User: An aspartate sits on a helix of my target, one turn from a lysine and beside a strand that a nanobody can pair with. The target is an XRE family transcriptional regulator from Pseudomonadota.

Its sequence is: MRMRSELMMSLDDLIKKKAWTQAEAARHLGITQPRVSELVNGKIQLFSLDQLMTLLARAGYRVEMKVKKIRAQKRAA

The starting nanobody is: QVQLVESGGGLVQAEGSLRLSCLVSGDVDSLPRAGWYRQAPGKQREFVARILSEDATLYADSVRGRFTISKDNSKKTLYLQMGSLQPEDTAVYYCRLKYSGDYWGQGTQVTVSS

Folding the sequences together gives this model.
Amino acid sequence: MRMRSELMMSLDDLIKKKAWTQAEAARHLGITQPRVSELVNGKIQLFSLDQLMTLLARAGYRVEMKVKKIRAQKRAA
Amino acid sequence: QVQLVESGGGLVQAEGSLRLSCLVSGDVDSLPRAGWYRQAPGKQREFVARILSEDATLYADSVRGRFTISKDNSKKTLYLQMGSLQPEDTAVYYCRLKYSGDYWGQGTQVTVSS
Repeated sequence: MRMRSELMMSLDDLIKKKAWTQAEAARHLGITQPRVSELVNGKIQLFSLDQLMTLLARAGYRVEMKVKKIRAQKRAA
Repeated sequence: QVQLVESGGGLVQAEGSLRLSCLVSGDVDSLPRAGWYRQAPGKQREFVARILSEDATLYADSVRGRFTISKDNSKKTLYLQMGSLQPEDTAVYYCRLKYSGDYWGQGTQVTVSS
């Protein structure tokens, strides 16, 4: 939950900084306009972590993660 | 309120390194959504890096593998380690904190000469 929330907020911030309409965001992110509406309305349960990382990559951003040799952190719910 | 002060900018030759610091003062327990932006002359301000969690960071593709963002909560300081610097990295660098409001520092100049 926390990681997906952070990625969704990063995408929302990007859309606002670019002053994209939902139609423009859909074109740049390679998804449908209804899908953009779900994104900007914060419907986190409709997006997987992988989907959000893919959208960020299409926007020119890269998520980097550390791999720890101890226990992996609990996944965001 | 919250105030942000950047430091560590300067003139450096291409392929050089710099470390930027952003000291955060005010009523802030952590550095939520802390990040760096930059603005080159005649261009719009652009995203550079942001901390997502203890184990994850977000970078603009143009700086991947060259820049590292980090923070020290006890010192209320955000860092940007910049390596393999190129002339196109020349810009004013700003730290940003989105907390109860949207806070920006005044910026620090980084100039990379050939």

How do the two meet?

Advisor: Every structure and outcome here comes from a computed prediction, and none has been confirmed by experiment. Numbering runs sequentially along each chain and follows no antibody scheme.

The binder's CDR2 and the framework just after it form backbone hydrogen bonds with target Gly60, Arg62, Glu64 and Lys66. Binder Leu52 and Leu58 lie against hydrophobic side chains, while binder Arg33, Tyr37, Arg50 and Arg96 face the target helix carrying Glu6, Ser10 and that aspartate, Asp13. Each mutant is compared with the reference, meaning the best design so far.

User: What does L52D do in the binder's CDR2?

Advisor: It makes the nanobody less likely to bind, by the model. Leu52 rests against target Met3, Leu7 and Val63, and with aspartate there the binder cannot be placed reliably. Burying a charge among those greasy side chains is probably costly.

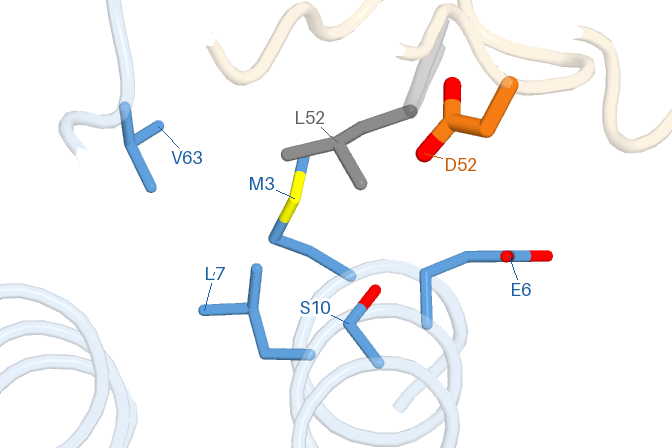
L52D laid onto the reference pose near target Met3, Leu7 and Val63, with the old side chain gray, the new one orange and target residues blue. Dashes in these pictures mark polar contacts in a single prediction; the text counts only contacts that most of the models share.

User: And R96N, in CDR3?

Advisor: This mutant is more likely to bind, by the model, and becomes the reference. Arg96 forms a salt bridge with target Asp13 but also brings its positive charge close to target Lys17, which neutral Asn96 only grazes. Binder Lys98 now pairs with Asp13 and binder Tyr37 settles against Lys17, although binder Asp102 comes near the like-charged Asp13. The likely benefit is relief of repulsion while a neighbor takes over the salt bridge.

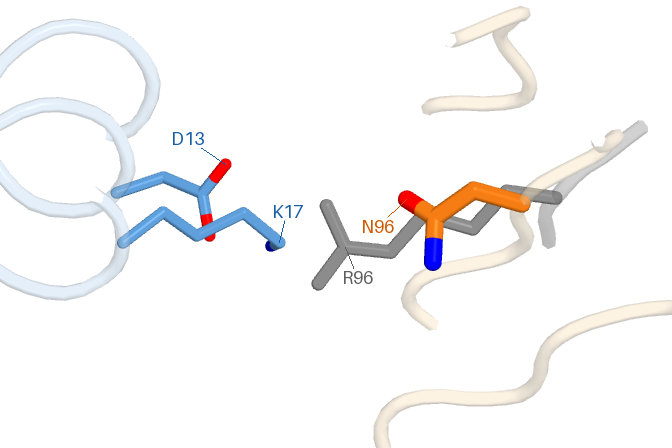
R96N beside target Asp13 and Lys17.

User: How does L58F fare?

Advisor: The model rates it far less likely to bind. Leu58, in CDR2, nestles among target Leu56, Tyr61 and Val63, whereas the phenylalanine mutant has no dependable pose. The ring is hydrophobic too, but may be too bulky for that space.

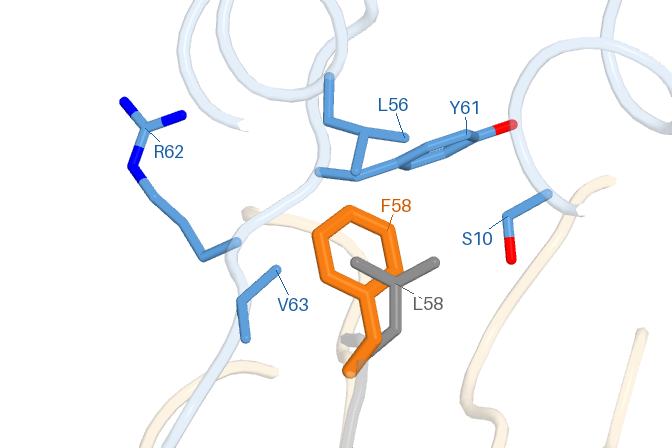
L58F laid onto the reference pose, with target Leu56, Tyr61 and Val63.

User: What about R50N, also in CDR2?

Advisor: Binding is predicted to be less likely. In the reference, Arg50 hydrogen-bonds to target Ser10 and pairs with Asp13, despite the nearby positive charge of target Lys17. With asparagine the binder's position is uncertain, perhaps because a short, neutral side chain cannot replace those links.

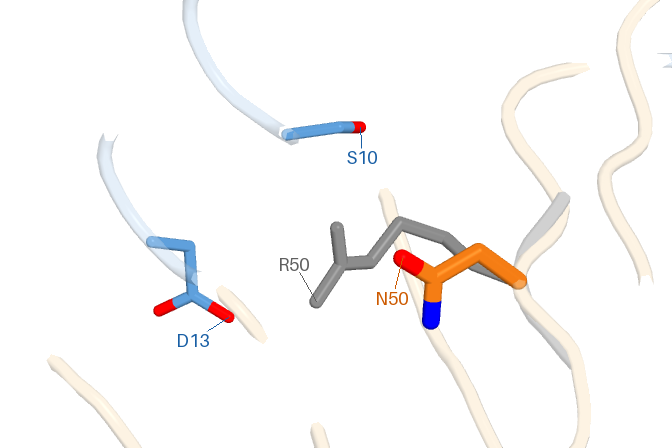
R50N superimposed on the reference pose, by target Ser10 and Asp13.

User: What happens with D55H?

Advisor: It is less likely to bind, according to the model. Asp55 of CDR2 makes a backbone hydrogen bond with target Lys66, and lies against Lys68 in a salt bridge. Histidine gives no trustworthy arrangement, and losing the negative charge beside these lysines is a plausible cause.

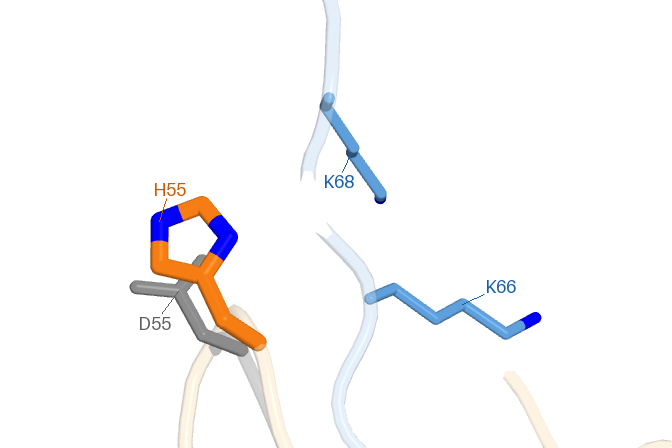
D55H with target Lys66 and Lys68.

User: What is the effect of L52T?

Advisor: By the model, the mutant is far less likely to bind. Leu52 touches target Met3, Glu6, Leu7 and Val63 in this reference, and threonine leaves the complex poorly defined. Since threonine is uncharged, the problem it shares with aspartate is probably the loss of leucine's hydrophobic bulk.

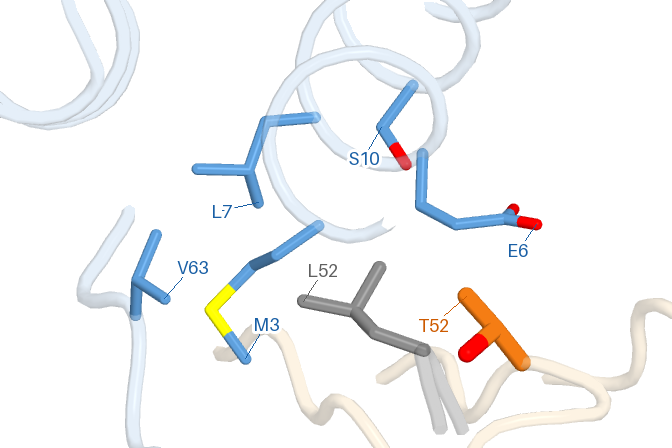
L52T among target Met3, Glu6, Leu7 and Val63.

User: And next door, S53T?

Advisor: That one comes out more likely to bind in the prediction, so the reference now carries R96N/S53T. Ser53 brushes target Arg2 and Met3, and Thr53 just as lightly brushes Met3 and Glu6. Such faint contacts do not explain the gain, though the branched side chain might steady CDR2.

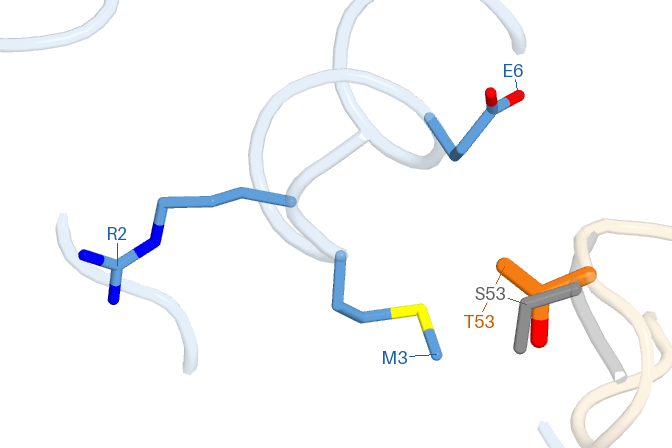
S53T near target Arg2, Met3 and Glu6.

User: How does R50V compare with that reference?

Advisor: It is far less likely to bind, the model says. Valine cannot make Arg50's salt bridge with target Asp13, and no convincing complex emerges. Taken with the asparagine mutant, this suggests that the position needs arginine's reach and positive charge.

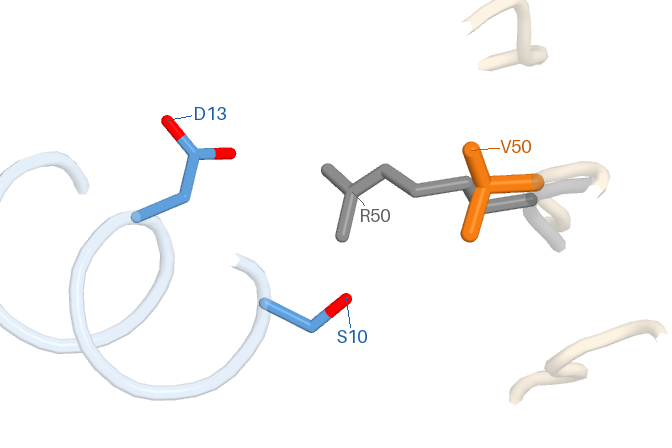
R50V facing target Ser10 and Asp13.

User: What does D55Y do?

Advisor: Tyrosine makes predicted binding less likely. The backbone hydrogen bond with target Lys66 survives, but the packing and salt bridge with Lys68 disappear. As with histidine, a ring seems a poorer partner than a small acid for this lysine-rich stretch.

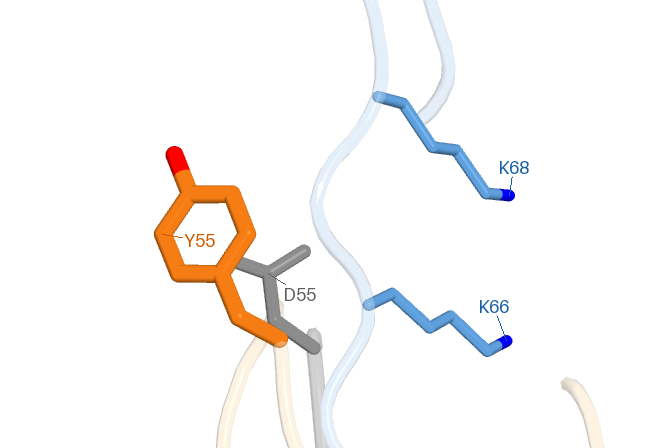
D55Y alongside target Lys66 and Lys68.

User: Back in CDR3, what about N96D?

Advisor: The model finds it less likely to bind, so Asn96 stays. Asparagine only skims target Lys17, whereas aspartate puts a negative charge near target Asp13. Elsewhere, binder Arg64 gains a salt bridge with target Glu64, and binder Asp55 stops resting on target Lys68. A neutral residue may suit position 96 because either charge meets a like charge on this helix.

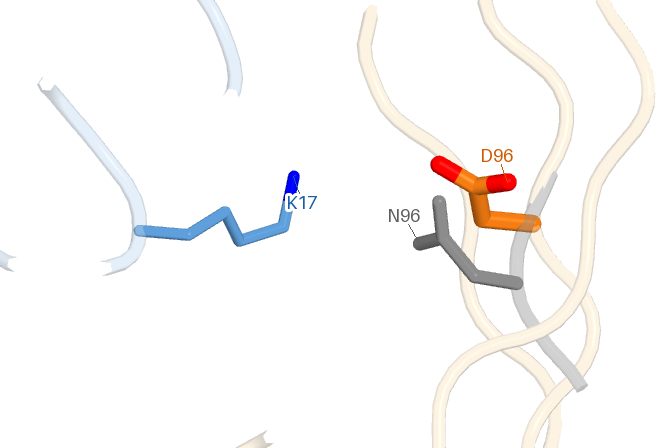
N96D next to target Lys17.

User: How does Y59W turn out?

Advisor: It is about as likely to bind as the reference, by the model, and is not kept. Both residues at this CDR2 position make a backbone hydrogen bond with target Arg62 and lean on Glu64. Tryptophan adds a hydrogen bond to that glutamate, with no evident benefit.

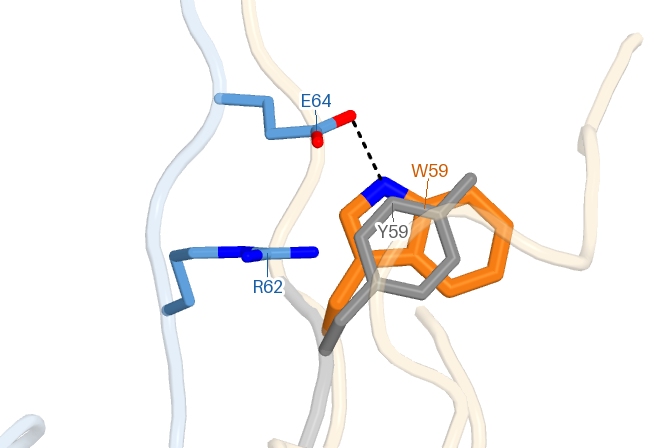
Y59W with target Arg62 and Glu64.

User: And D102V, in CDR3?

Advisor: Binding becomes far less likely in the model. Asp102 forms a salt bridge with target Lys17, though it also lies near Asp13, and valine makes no lasting contact with the target. Binder Tyr37 loses its hydrogen bond to Asp13, and binder Ala60 and Trp104 come away from target Tyr61 and Lys17, respectively. A new salt bridge from binder Arg33 to Asp13 does not make up for this. The pairing with Lys17 may hold the surrounding interface in place.

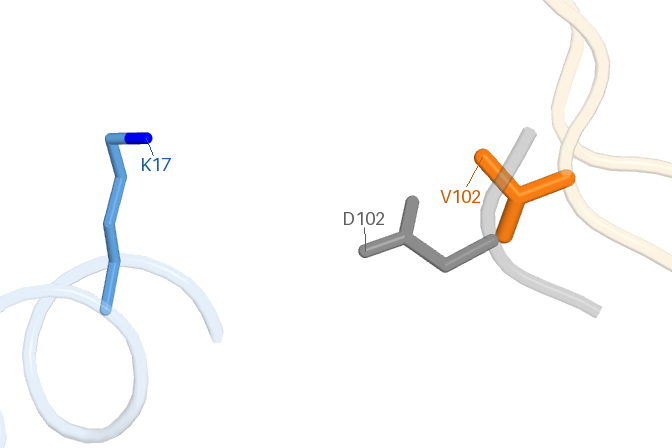
D102V beside target Lys17.

User: What comes of L58Y?

Advisor: This mutant is predicted to be far less likely to bind. Leu58 fits against target Leu56, Tyr61, Arg62 and Val63, and tyrosine leaves the binder without a reliable placement. Like phenylalanine it probably crowds the site, and it also brings a polar hydroxyl.

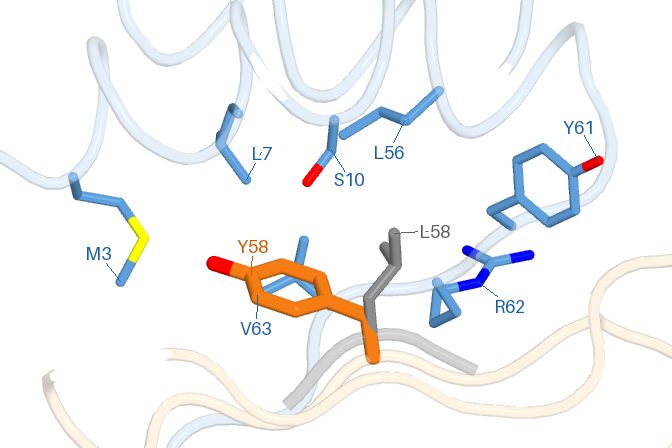
L58Y laid onto the reference pose, among target Leu56, Tyr61, Arg62 and Val63.

User: What about reversing a CDR2 charge with E54R?

Advisor: By the model, that leaves the design less likely to bind. Glu54 has only glancing contact with target Lys66, while arginine places a positive charge near target Lys68. Repulsion could account for the result, even at a position that contributes little direct contact.

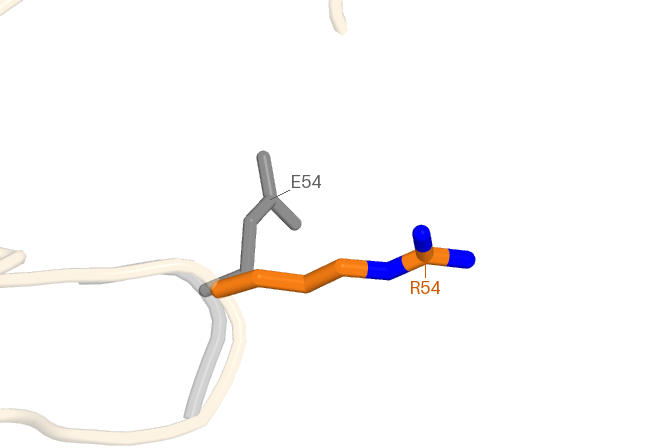
E54R, with no target residue close enough to be drawn.

User: What does Y59S do?

Advisor: The predicted chance of binding is essentially unchanged, and Tyr59 stays. Serine gives up the contact with target Glu64 but keeps the backbone hydrogen bond with Arg62. With both tryptophan and serine tolerated, this position appears to work mainly through its backbone.

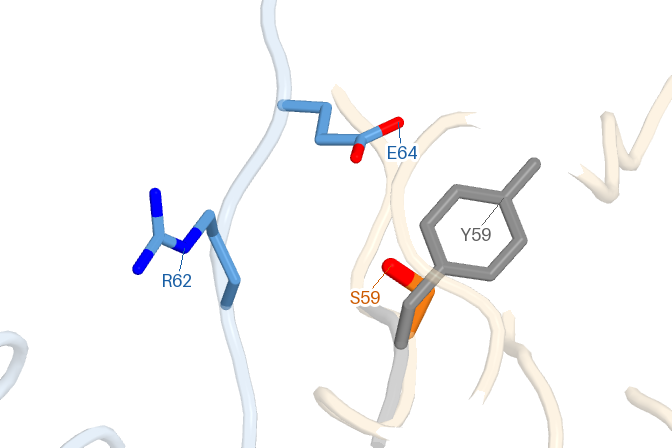
Y59S by target Arg62 and Glu64.

User: How about L58M?

Advisor: It is far less likely to bind, by the model. Leucine's fit against target Leu56, Tyr61, Arg62 and Val63 gives way to an uncertain pose. Methionine is hydrophobic and similar in size, so leucine's branched shape seems to matter as well.

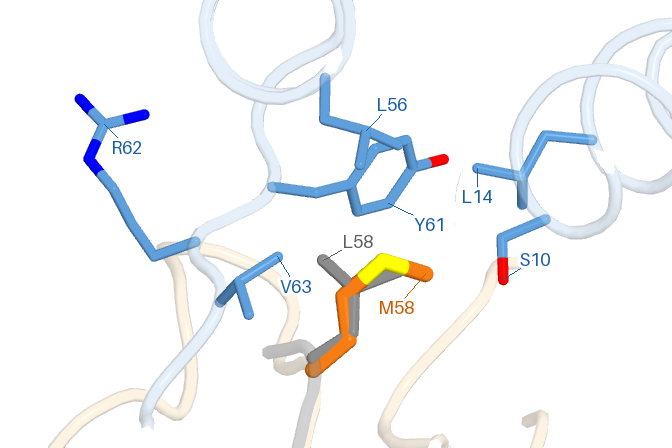
L58M amid target Leu56, Tyr61, Arg62 and Val63.

User: And R33K, in CDR1?

Advisor: The model judges this mutant far less likely to bind. Yet lysine, like arginine, forms a salt bridge with target Glu6 and lies against Met9, so the contacts do not explain the drop. Arginine's broad, flat charged group may offer a geometry that lysine cannot match.

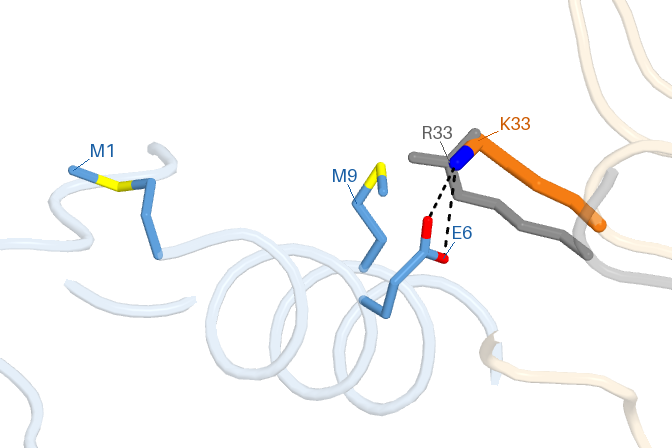
R33K with target Met1, Glu6 and Met9.

User: What happens with L58V?

Advisor: Valine makes binding far less likely in the prediction, and no well-defined complex results. It is probably too short to fill leucine's place against target Leu56, Tyr61, Arg62 and Val63. Larger, smaller and more flexible replacements all fare badly, which points to a close match of shape.

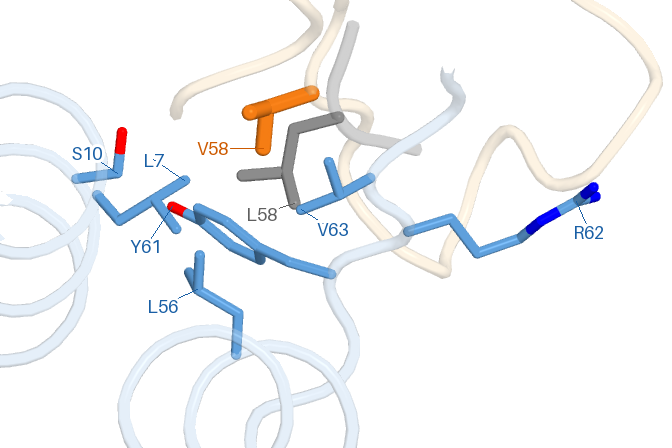
L58V near target Leu56, Tyr61, Arg62 and Val63.

User: What does K98L do in CDR3?

Advisor: It is more likely to bind, by the model, and joins the reference. Lys98's salt bridge with target Asp13 is replaced by leucine resting against the same residue. Binder Asp55 also loses its packing and salt bridge with target Lys68, so that pairing appears dispensable here. The contacts do not readily explain the gain, but with binder Arg50 already paired to Asp13, a second positive charge may be unnecessary.

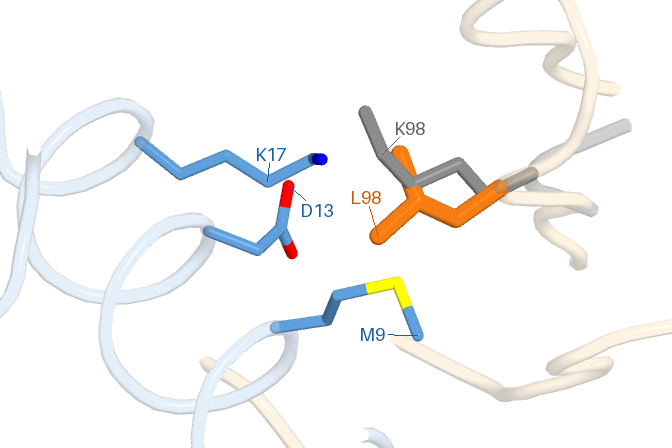
K98L beside target Met9, Asp13 and Lys17.

User: Which design is best overall?

Advisor: It is R96N/S53T/K98L, which the model rates far more likely to bind than the starting nanobody. Its interface is predicted with moderate confidence.

Its sequence is: QVQLVESGGGLVQAEGSLRLSCLVSGDVDSLPRAGWYRQAPGKQREFVARILTEDATLYADSVRGRFTISKDNSKKTLYLQMGSLQPEDTAVYYCNLLYSGDYWGQGTQVTVSS

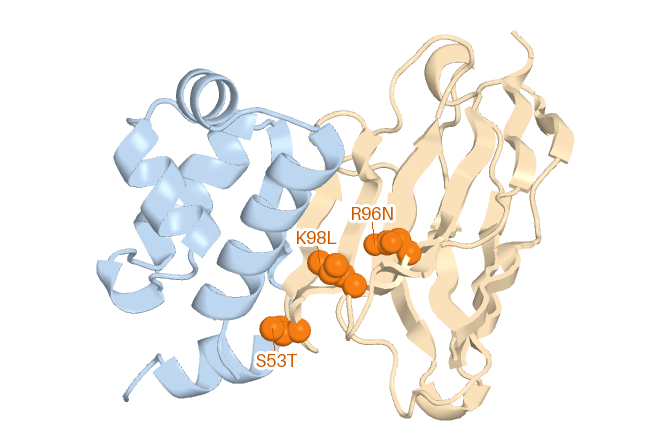
The whole final complex, with the target pale blue, the binder pale orange and the side chains that differ from the start as orange spheres.

User: So what does this target want from a binder?

Advisor: The predictions favor backbone pairing along target Gly60 to Lys66, supported by two binder leucines. Leu52 covers the patch around target Leu7 and Val63, where short polar replacements do poorly. Leu58 sits against target Leu56, Tyr61 and Val63, where even the other hydrophobic residues tried are strongly disfavored. Binder position 59, by contrast, accepts large or small side chains.

Along the target helix, the predictions favor binder Arg33 against Glu6, Arg50 against Ser10 and Asp13, and Asp102 against Lys17. Around those charge pairs they prefer uncharged residues: asparagine at binder position 96, leucine at 98 and threonine at 53. Near target Lys66 and Lys68, they favor keeping the binder's acidic Glu54 and Asp55.

By the model, the changes to avoid are reshaping Leu52 or Leu58, removing Arg50 or Asp102, substituting lysine for Arg33, and placing either charge at position 96 or a positive one at 54.